# Edits to a nanobody against a PIN family protein

The target is a putative toxin-antitoxin system toxin component of the PIN family, from Alphaproteobacteria.

Target sequence: MKVVIDTNIFVSAIMNADGAPRQVIRLCLEERLVPLISNALFAEYEDVCGRDTLFDDRFISKEERTALLDAFLSSCLWIPIYYLWRPNLRDEGDNHLVELAVGGGASALITANKRDFAQAELLFPQLEIHTAGEFLIRRKL

Starting nanobody, numbered sequentially along the chain: QVQLVETGGGLVQPGGSLRLSCTASGFTGSIRYGTWYRQAPGKQRELVAVIVVLSGRTNYTDSVRGRFTISRDNTKNMVYLQMNSLKPEDTAVYYCNVNLSTSWGQGTQVTVSS

A model of the two together, with the target as the first chain:
């Protein structure tokens, strides 16, 4: 199953070993989900994982989160995005996630901030937009 | 269900070497992320080493860097820890993990004493 995973899910997965975000990342490492990646999303992952203030070094070191990001990216399917078309979301910073999901044929976009994607649900009704917990329940994972 | 079995522990003198093995089974994918942890009596489990299987990238906690080497066998779903120049402070139960599994093995005891 192809999915797009917002960076806020990966951050949550690192910081909580028992949460739904961690289970989503585990399913990717186990090859039960196929996370899609684009140039824009890759750049966002590198930027976010490099922000030391988002992480508690007592819980996870920079070395460990860098290695885990590398492992997660190794499970990703790379999607070249050539379109200049925009989905016209209110938050233009989130357009690239919808472009990736539609262009790569993802079944779901997994994010902590569903509100940012309400218009995308109307435009692309085949694209499900869920939190990590909702996704796991809906897909019986 | 993921099953993890650690082997290769034992009693060695300071300066000695051991090779730990981790056999992983009960899952449908391949190992993408391998880890070794250790837990000494009265202490929390700590990270020792990580390997990203496809890239071969490794990392180590500072106290073992240059002495320990993590490796894998992609064809056998195995992860290894070569431990050289062992010190008494390396005494612990060693645990592997793969792909952030919620399952844990029983670990393997490493004891370094004269």
């Amino acid at each position: 199953m192809k999915v797009v995973i917002d960076t806020n899910i990966f951050v949550s997965a690192i910081m909580n070993a028992d949460g739904a975000p961690r289970q989503v990342i585990r399913l990717c490492l186990e090859e039960r989900l196929v996370p899609l990646i684009s140039n824009a999303l890759f750049a966002e992952y590198e930027d976010v994982c490099g922000r030391d203030t988002l992480f508690d070094d007592r819980f996870i070191s920079k070395e460990e989160r860098t290695a885990l990001l590398d492992a997660f990216l190794s499970s990703c399917l790379w999607i070249p995005i050539y379109y200049l078309w925009r989905p016209n979301l209110r938050d233009e910073g989130d357009n690239h996630l919808v472009e990736l999901a539609v262009g790569g044929g993802a079944s779901a976009l997994i994010t902590a901030n569903k509100r940012d994607f309400a218009q995308a649900e109307l435009l692309f009704p085949q694209l499900e937009i869920h939190t990590a917990g909702e996704f796991l329940i809906r897909r019986k994972l | 269900q993921v099953q993890l079995v650690e082997t290769g522990g034992g009693l060695v003198q300071p300066g000695g070497s051991l090779r730990l093995s981790c056999t992983a089974s009960g899952f449908t994918g391949s190992i993408r992320y391998g880890t070794w942890y250790r837990q000494a009596p009265g202490k929390q489990r700590e990270l020792v080493a990580v390997i990203v299987v496809l890239s071969g990238r490794t990392n180590y906690t500072d106290s073992v860097r240059g002495r320990f080497t993590i490796s894998r066998d992609n064809t056998k779903n195995m992860v290894y820890l070569q431990m050289n120049s062992l010190k008494p402070e390396d005494t612990a139960v060693y645990y592997c993990n793969v792909n952030l599994s919620t399952s844990w093995g029983q670990g393997t005891q490493v004891t370094v004493s004269s």

All structures and binding effects described here are computed predictions, and none has been measured.

## Step 1: methionine in place of Val52, tyrosine in place of Arg57

Methionine in place of Val52 and tyrosine in place of Arg57, both in CDR2, are predicted to destabilize the complex severely. In the starting design, Val52 rests on target Ala67, Asp70 and Ala71, while Arg57 forms a salt bridge with Asp70. The variant cannot be placed reliably, so added bulk and lost charge are only possible causes. The starting design remains the template, the best design so far, on which each step builds.

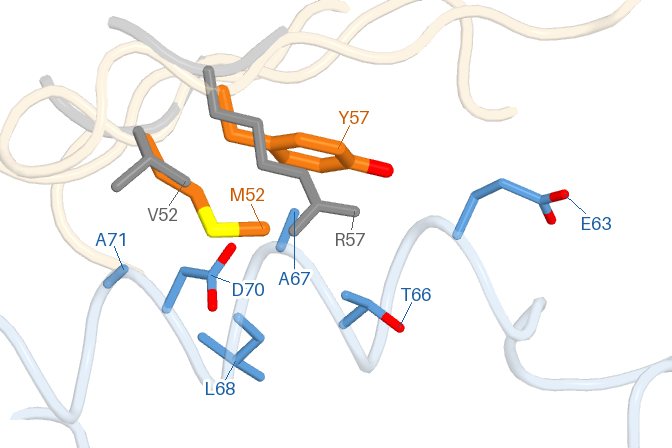
Methionine and tyrosine (orange) in place of Val52 and Arg57 (gray), overlaid on the template pose near target Ala67, Asp70 and Ala71 (blue). Here and below, any dashes link polar atoms that lie close in one sampled model; the description keeps to bonds found in a majority of the models.

## Step 2: asparagine in place of Val50, valine in place of Leu54

With asparagine in place of Val50 and valine in place of Leu54, the design is superior by the score. Within CDR2, Val50 only grazes target Ala67, and asparagine grazes both Ala67 and Glu64. The shorter Val54 keeps leucine's contact with target Ser74. These small differences do not explain the gain, and neither edit can be credited alone. Both enter the template.

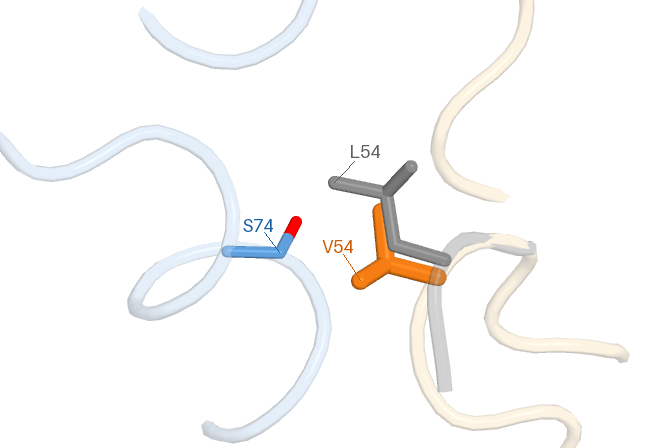
Valine in place of Leu54, beside target Ser74.

## Step 3: threonine in place of Arg32, tyrosine in place of Asn99

Threonine in place of Arg32 (CDR1), combined with tyrosine in place of Asn99 (CDR3), is far inferior by the score. Arg32 lies against target Leu29, Glu31 and Ser75, forms a salt bridge with Glu31, and hydrogen-bonds to the backbone and side chain of Ser74. Binder Asn99 also meets target Leu29. No dependable pose emerges for the variant, and both edits are dropped.

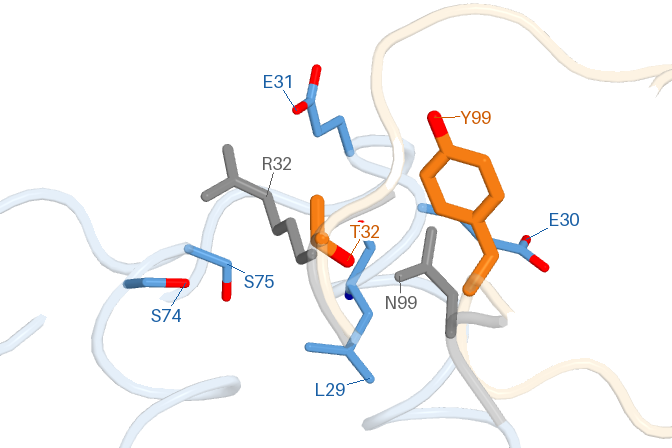
Threonine and tyrosine in place of Arg32 and Asn99, overlaid on the template pose near target Leu29, Glu31 and Ser74.

## Step 4: phenylalanine in place of Tyr33

Phenylalanine in place of Tyr33, in CDR1, is predicted to destabilize the complex and is not kept. Either ring covers target Ala67, Leu68 and Ala71, so local contacts do not explain the value of the hydroxyl. The cost may be indirect: binder Ser55 loses a hydrogen bond to target Asp70, although binder Arg57 gains packing there.

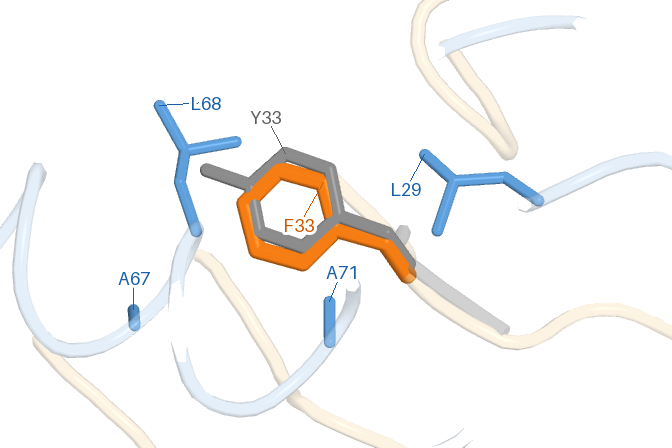
Phenylalanine in place of Tyr33, with target Leu29, Ala67, Leu68 and Ala71.

## Step 5: histidine in place of Ser55

Histidine in place of Ser55, in CDR2, is predicted to stabilize the complex and joins the template. Serine offers target Asp70 a hydrogen bond, whereas histidine both bonds to it and lies against it. The ring probably helps by adding contact surface while preserving a polar partner for the carboxylate.

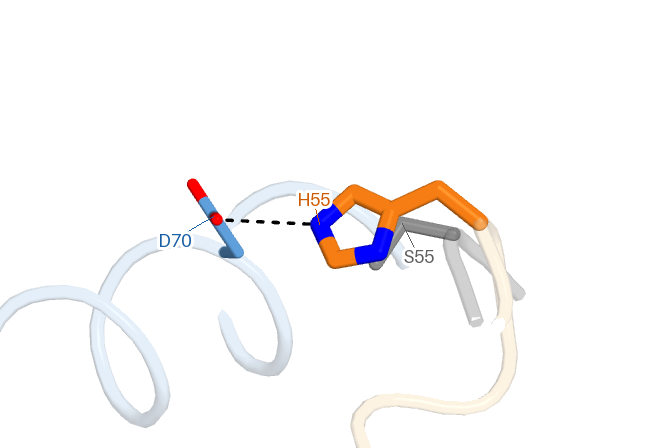
Histidine in place of Ser55, beside target Asp70.

## Step 6: tyrosine in place of Arg32

By the score, tyrosine in place of Arg32 is far inferior to the template, which stands. Arginine's network around target Glu31 and Ser74 gives way to packing against Glu30, and binder His55 loses its hydrogen bond to target Asp70. A rigid, neutral ring seems unable to stand in for a flexible, charged donor.

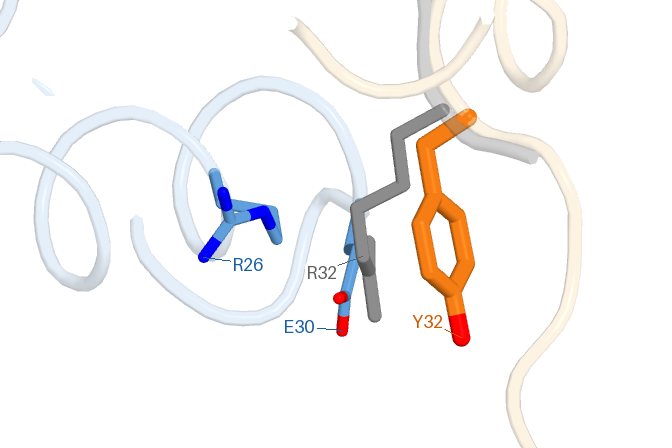
Tyrosine in place of Arg32 near target Arg26 and Glu30, with the template overlaid on the new pose.

## Step 7: threonine in place of Arg32

Threonine in place of Arg32, now alone, is predicted to destabilize the complex greatly and is discarded. Threonine touches target Leu29 and hydrogen-bonds to its backbone, while binder Tyr37 gains a bond to target Glu64. These additions apparently cannot repay the lost links to target Glu31 and Ser74.

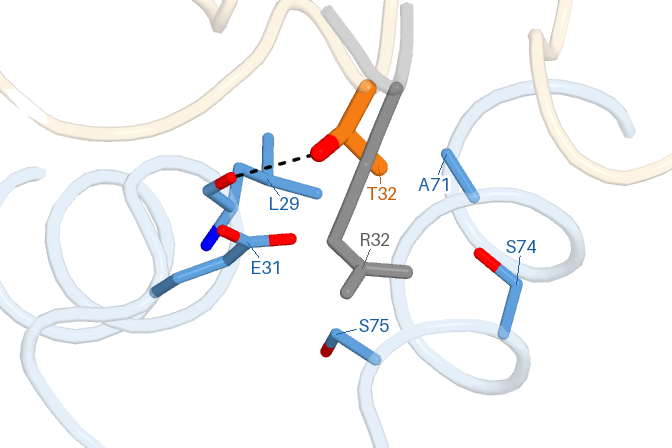
Threonine in place of Arg32, with target Leu29, Glu31 and Ser74.

## Step 8: methionine in place of Val52

On its own, methionine in place of Val52 is far inferior by the score, so valine stays. Methionine still meets target Asp70 and Ala71 but leaves Ala67, and the hydrogen bond from binder His55 to Asp70 disappears. The longer side chain may crowd CDR2 where it approaches the target helix.

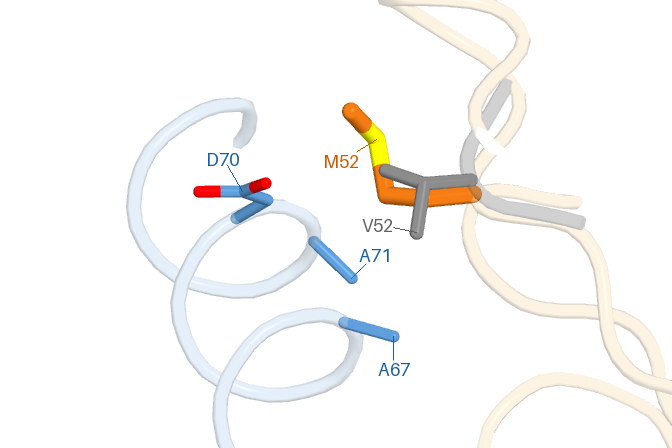
Methionine in place of Val52, with target Ala67, Asp70 and Ala71.

## Step 9: histidine in place of Arg57, tyrosine in place of Leu100

Together, histidine in place of Arg57 and tyrosine in place of Leu100 are predicted to destabilize the complex strongly, and neither is retained. Histidine merely brushes target Asp70, forfeiting the salt bridge. In CDR3, Leu100 nestles against target Arg22, Leu29 and Leu68, with its backbone bonded to Arg26. Tyrosine keeps the packing with Arg22 and Leu68 but gives up Leu29 and Arg26. It bonds instead to the backbone of target Ala13 and, through its own backbone, to Arg22. Binder Ser101 and Thr102 also engage Arg22, suggesting a shifted loop. The cost cannot be assigned to either edit.

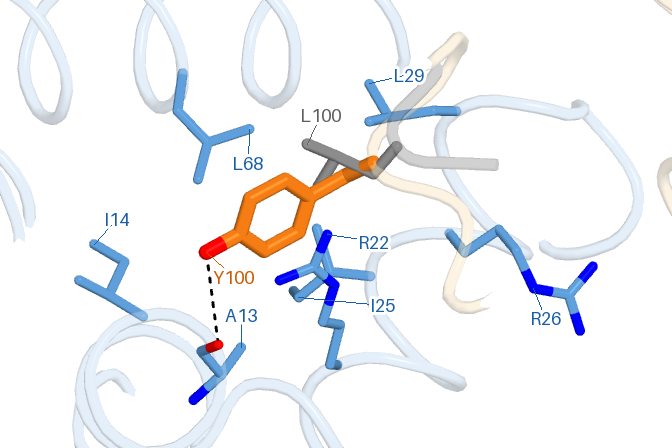
Tyrosine in place of Leu100, with target Ala13, Arg22, Arg26, Leu29 and Leu68.

## Step 10: proline in place of Leu100

Proline in place of Leu100 is far inferior by the score and is set aside. The variant has no trustworthy pose from which to read contacts. Proline lacks leucine's reach and restricts the backbone, which could disturb the bond to target Arg26.

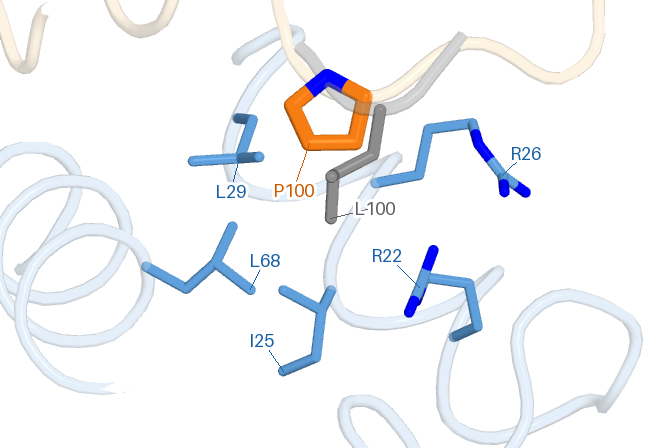
Proline in place of Leu100, overlaid on the template pose near target Arg22, Arg26, Leu29 and Leu68.

## Step 11: arginine in place of Asn50

Arginine in place of Asn50 is about level with the template by the score. Where asparagine only skims the target, arginine forms a salt bridge with target Glu63 and leans on Glu64. Binder framework residue Leu47 loses its own contact with Glu64, perhaps cancelling the benefit. Asparagine stays.

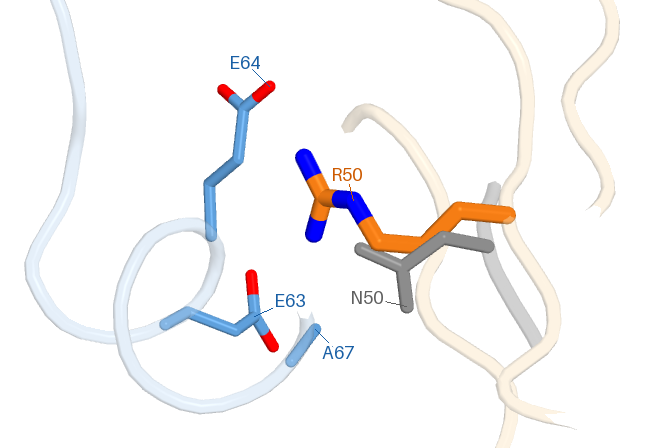
Arginine in place of Asn50, with target Glu63, Glu64 and Ala67.

## Step 12: methionine in place of Arg32

For methionine in place of Arg32, a large destabilization is predicted, and arginine is retained. Methionine lies along target Leu29, Ser74 and Ser75 but supplies neither the salt bridge to Glu31 nor the hydrogen bonds to Ser74. Length and packing thus appear insufficient without the guanidinium group.

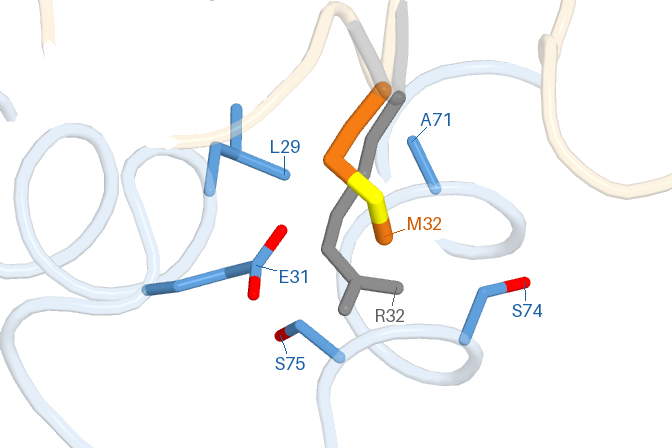
Methionine in place of Arg32, with target Leu29, Glu31, Ser74 and Ser75.

## Step 13: serine in place of Leu100

Serine in place of Leu100 is predicted to destabilize the complex severely, leaving the template unchanged. The pose is too uncertain to interpret. Because serine imposes none of proline's backbone restriction, lost hydrophobic contact with target Leu29 and Leu68 is a plausible cause common to both.

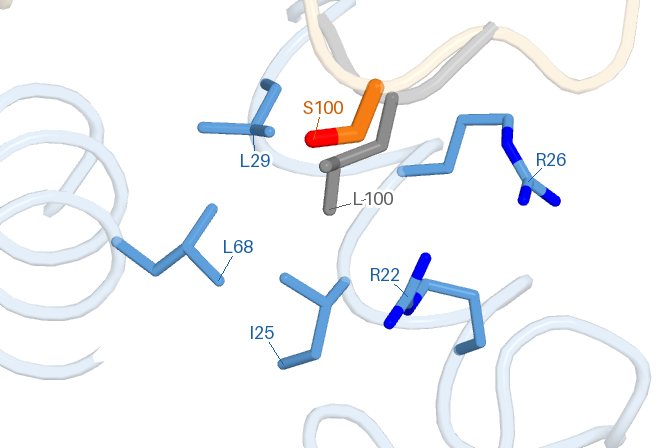
Serine in place of Leu100, overlaid on the template pose near target Arg22, Leu29 and Leu68.

## Step 14: serine in place of Thr102

Serine in place of Thr102, in CDR3, leaves predicted stability essentially unchanged and is not adopted. Both residues make only glancing contact with target Arg26. A new hydrogen bond from binder Thr28 to the backbone of target Glu30 brings no evident advantage.

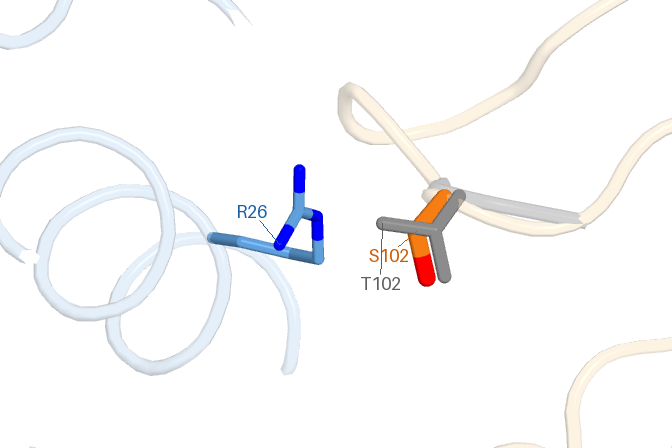
Serine in place of Thr102, beside target Arg26.

## Step 15: isoleucine in place of Val52

The design with isoleucine in place of Val52 is far inferior by the score and is dropped. Both side chains meet target Ala67, Asp70 and Ala71, so the contacts do not account for the difference. Taken with methionine, the result suggests too little room for even an extra carbon.

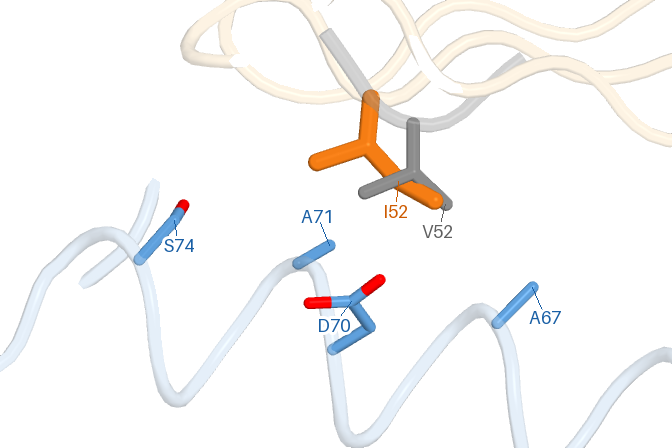
Isoleucine in place of Val52, with target Ala67, Asp70, Ala71 and Ser74.

## Step 16: alanine in place of Val52

Alanine in place of Val52 is predicted to stabilize the complex and enters the template. Alanine retains contact with target Asp70 and Ala71 while releasing Ala67. Binder Asn50 now hydrogen-bonds to the backbone of target Glu64, and binder Arg57 settles against target Thr66 and Ala67. The smaller side chain probably lets its neighbors fit more closely against the helix.

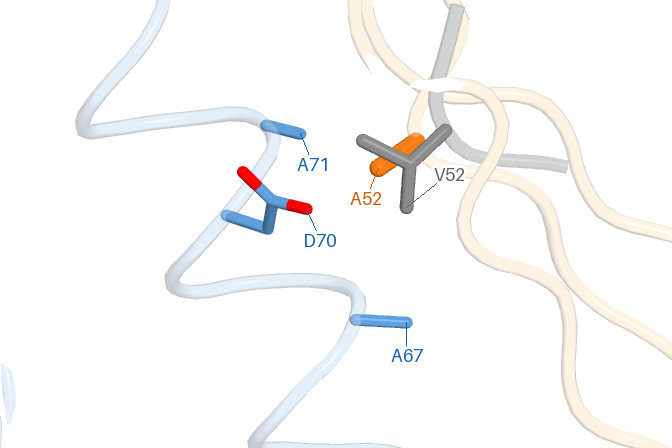
Alanine in place of Val52, with target Ala67, Asp70 and Ala71.

## Step 17: valine in place of Thr102

By the score, valine in place of Thr102 is comparable to the template, which keeps threonine. Exchanging the hydroxyl for a methyl leaves the same marginal contact with target Arg26, consistent with a position at the edge of the interface.

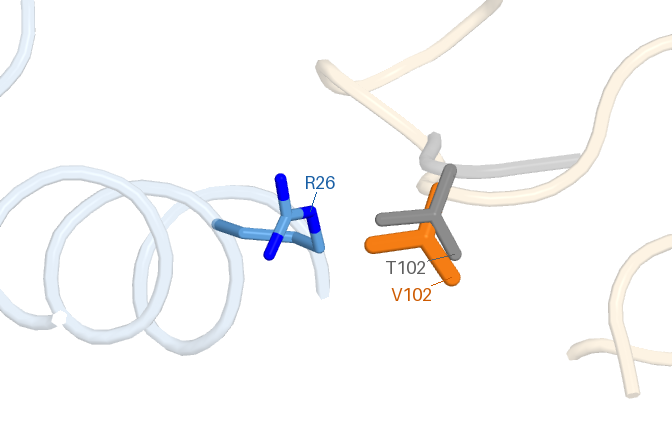
Valine in place of Thr102, beside target Arg26.

## Step 18: glutamate in place of Arg32, alanine in place of Ser101

Glutamate in place of Arg32 and alanine in place of Ser101 are predicted to destabilize the complex greatly, and neither is carried forward. Glutamate still touches target Leu29 but sets a negative charge beside target Glu31. Binder Asn50 and His55 also lose their hydrogen bonds to the target. Alanine, like serine, scarcely reaches target Arg26. Charge reversal is the likelier cause given the other Arg32 variants, although this step does not isolate it.

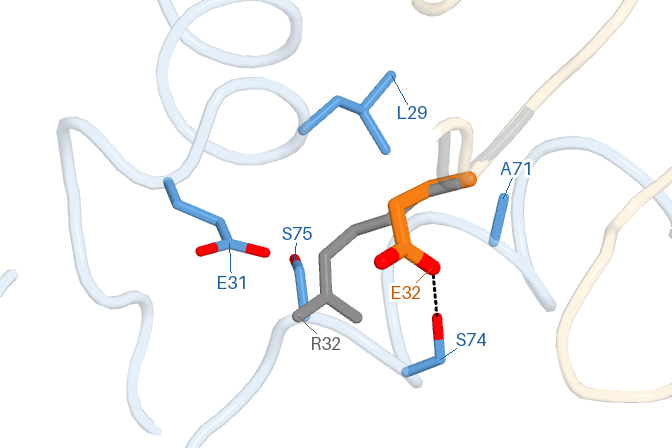
Glutamate in place of Arg32, with target Leu29, Glu31 and Ser74.

## The resulting design

The best design overall is the template from step 16, which is far superior to the starting nanobody by the score and has a confidently predicted interface. Its edits all lie in CDR2: asparagine in place of Val50, alanine in place of Val52, valine in place of Leu54 and histidine in place of Ser55.

Final sequence: QVQLVETGGGLVQPGGSLRLSCTASGFTGSIRYGTWYRQAPGKQRELVANIAVVHGRTNYTDSVRGRFTISRDNTKNMVYLQMNSLKPEDTAVYYCNVNLSTSWGQGTQVTVSS

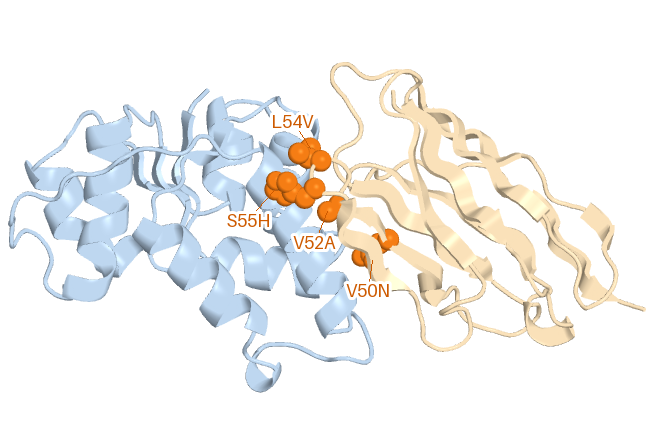
The whole final complex, with the target pale blue, the binder pale orange and side chains that differ from the start as orange spheres.

## What the target wants from a binder

The predictions favor arginine at binder position 32, where it pairs with target Glu31 and hydrogen-bonds to Ser74. They also favor leucine at position 100, against target Arg22, Leu29 and Leu68, and tyrosine over phenylalanine at 33.

Along the target helix bearing Asp70 and Ala71, they favor a small residue, alanine, at binder position 52, with histidine at 55 to engage Asp70. Binder Arg57 adds a salt bridge there and seems worth keeping, though it is never edited alone. Binder Asn50 and Val54 are supported as a pair. Position 50 also tolerates arginine, and 102 accepts serine or valine.

The predictions disfavor neutral or acidic replacements for binder Arg32, side chains larger than valine at 52, and serine or proline at 100. In these models, new contacts elsewhere do not make up for losing the interactions of Arg32.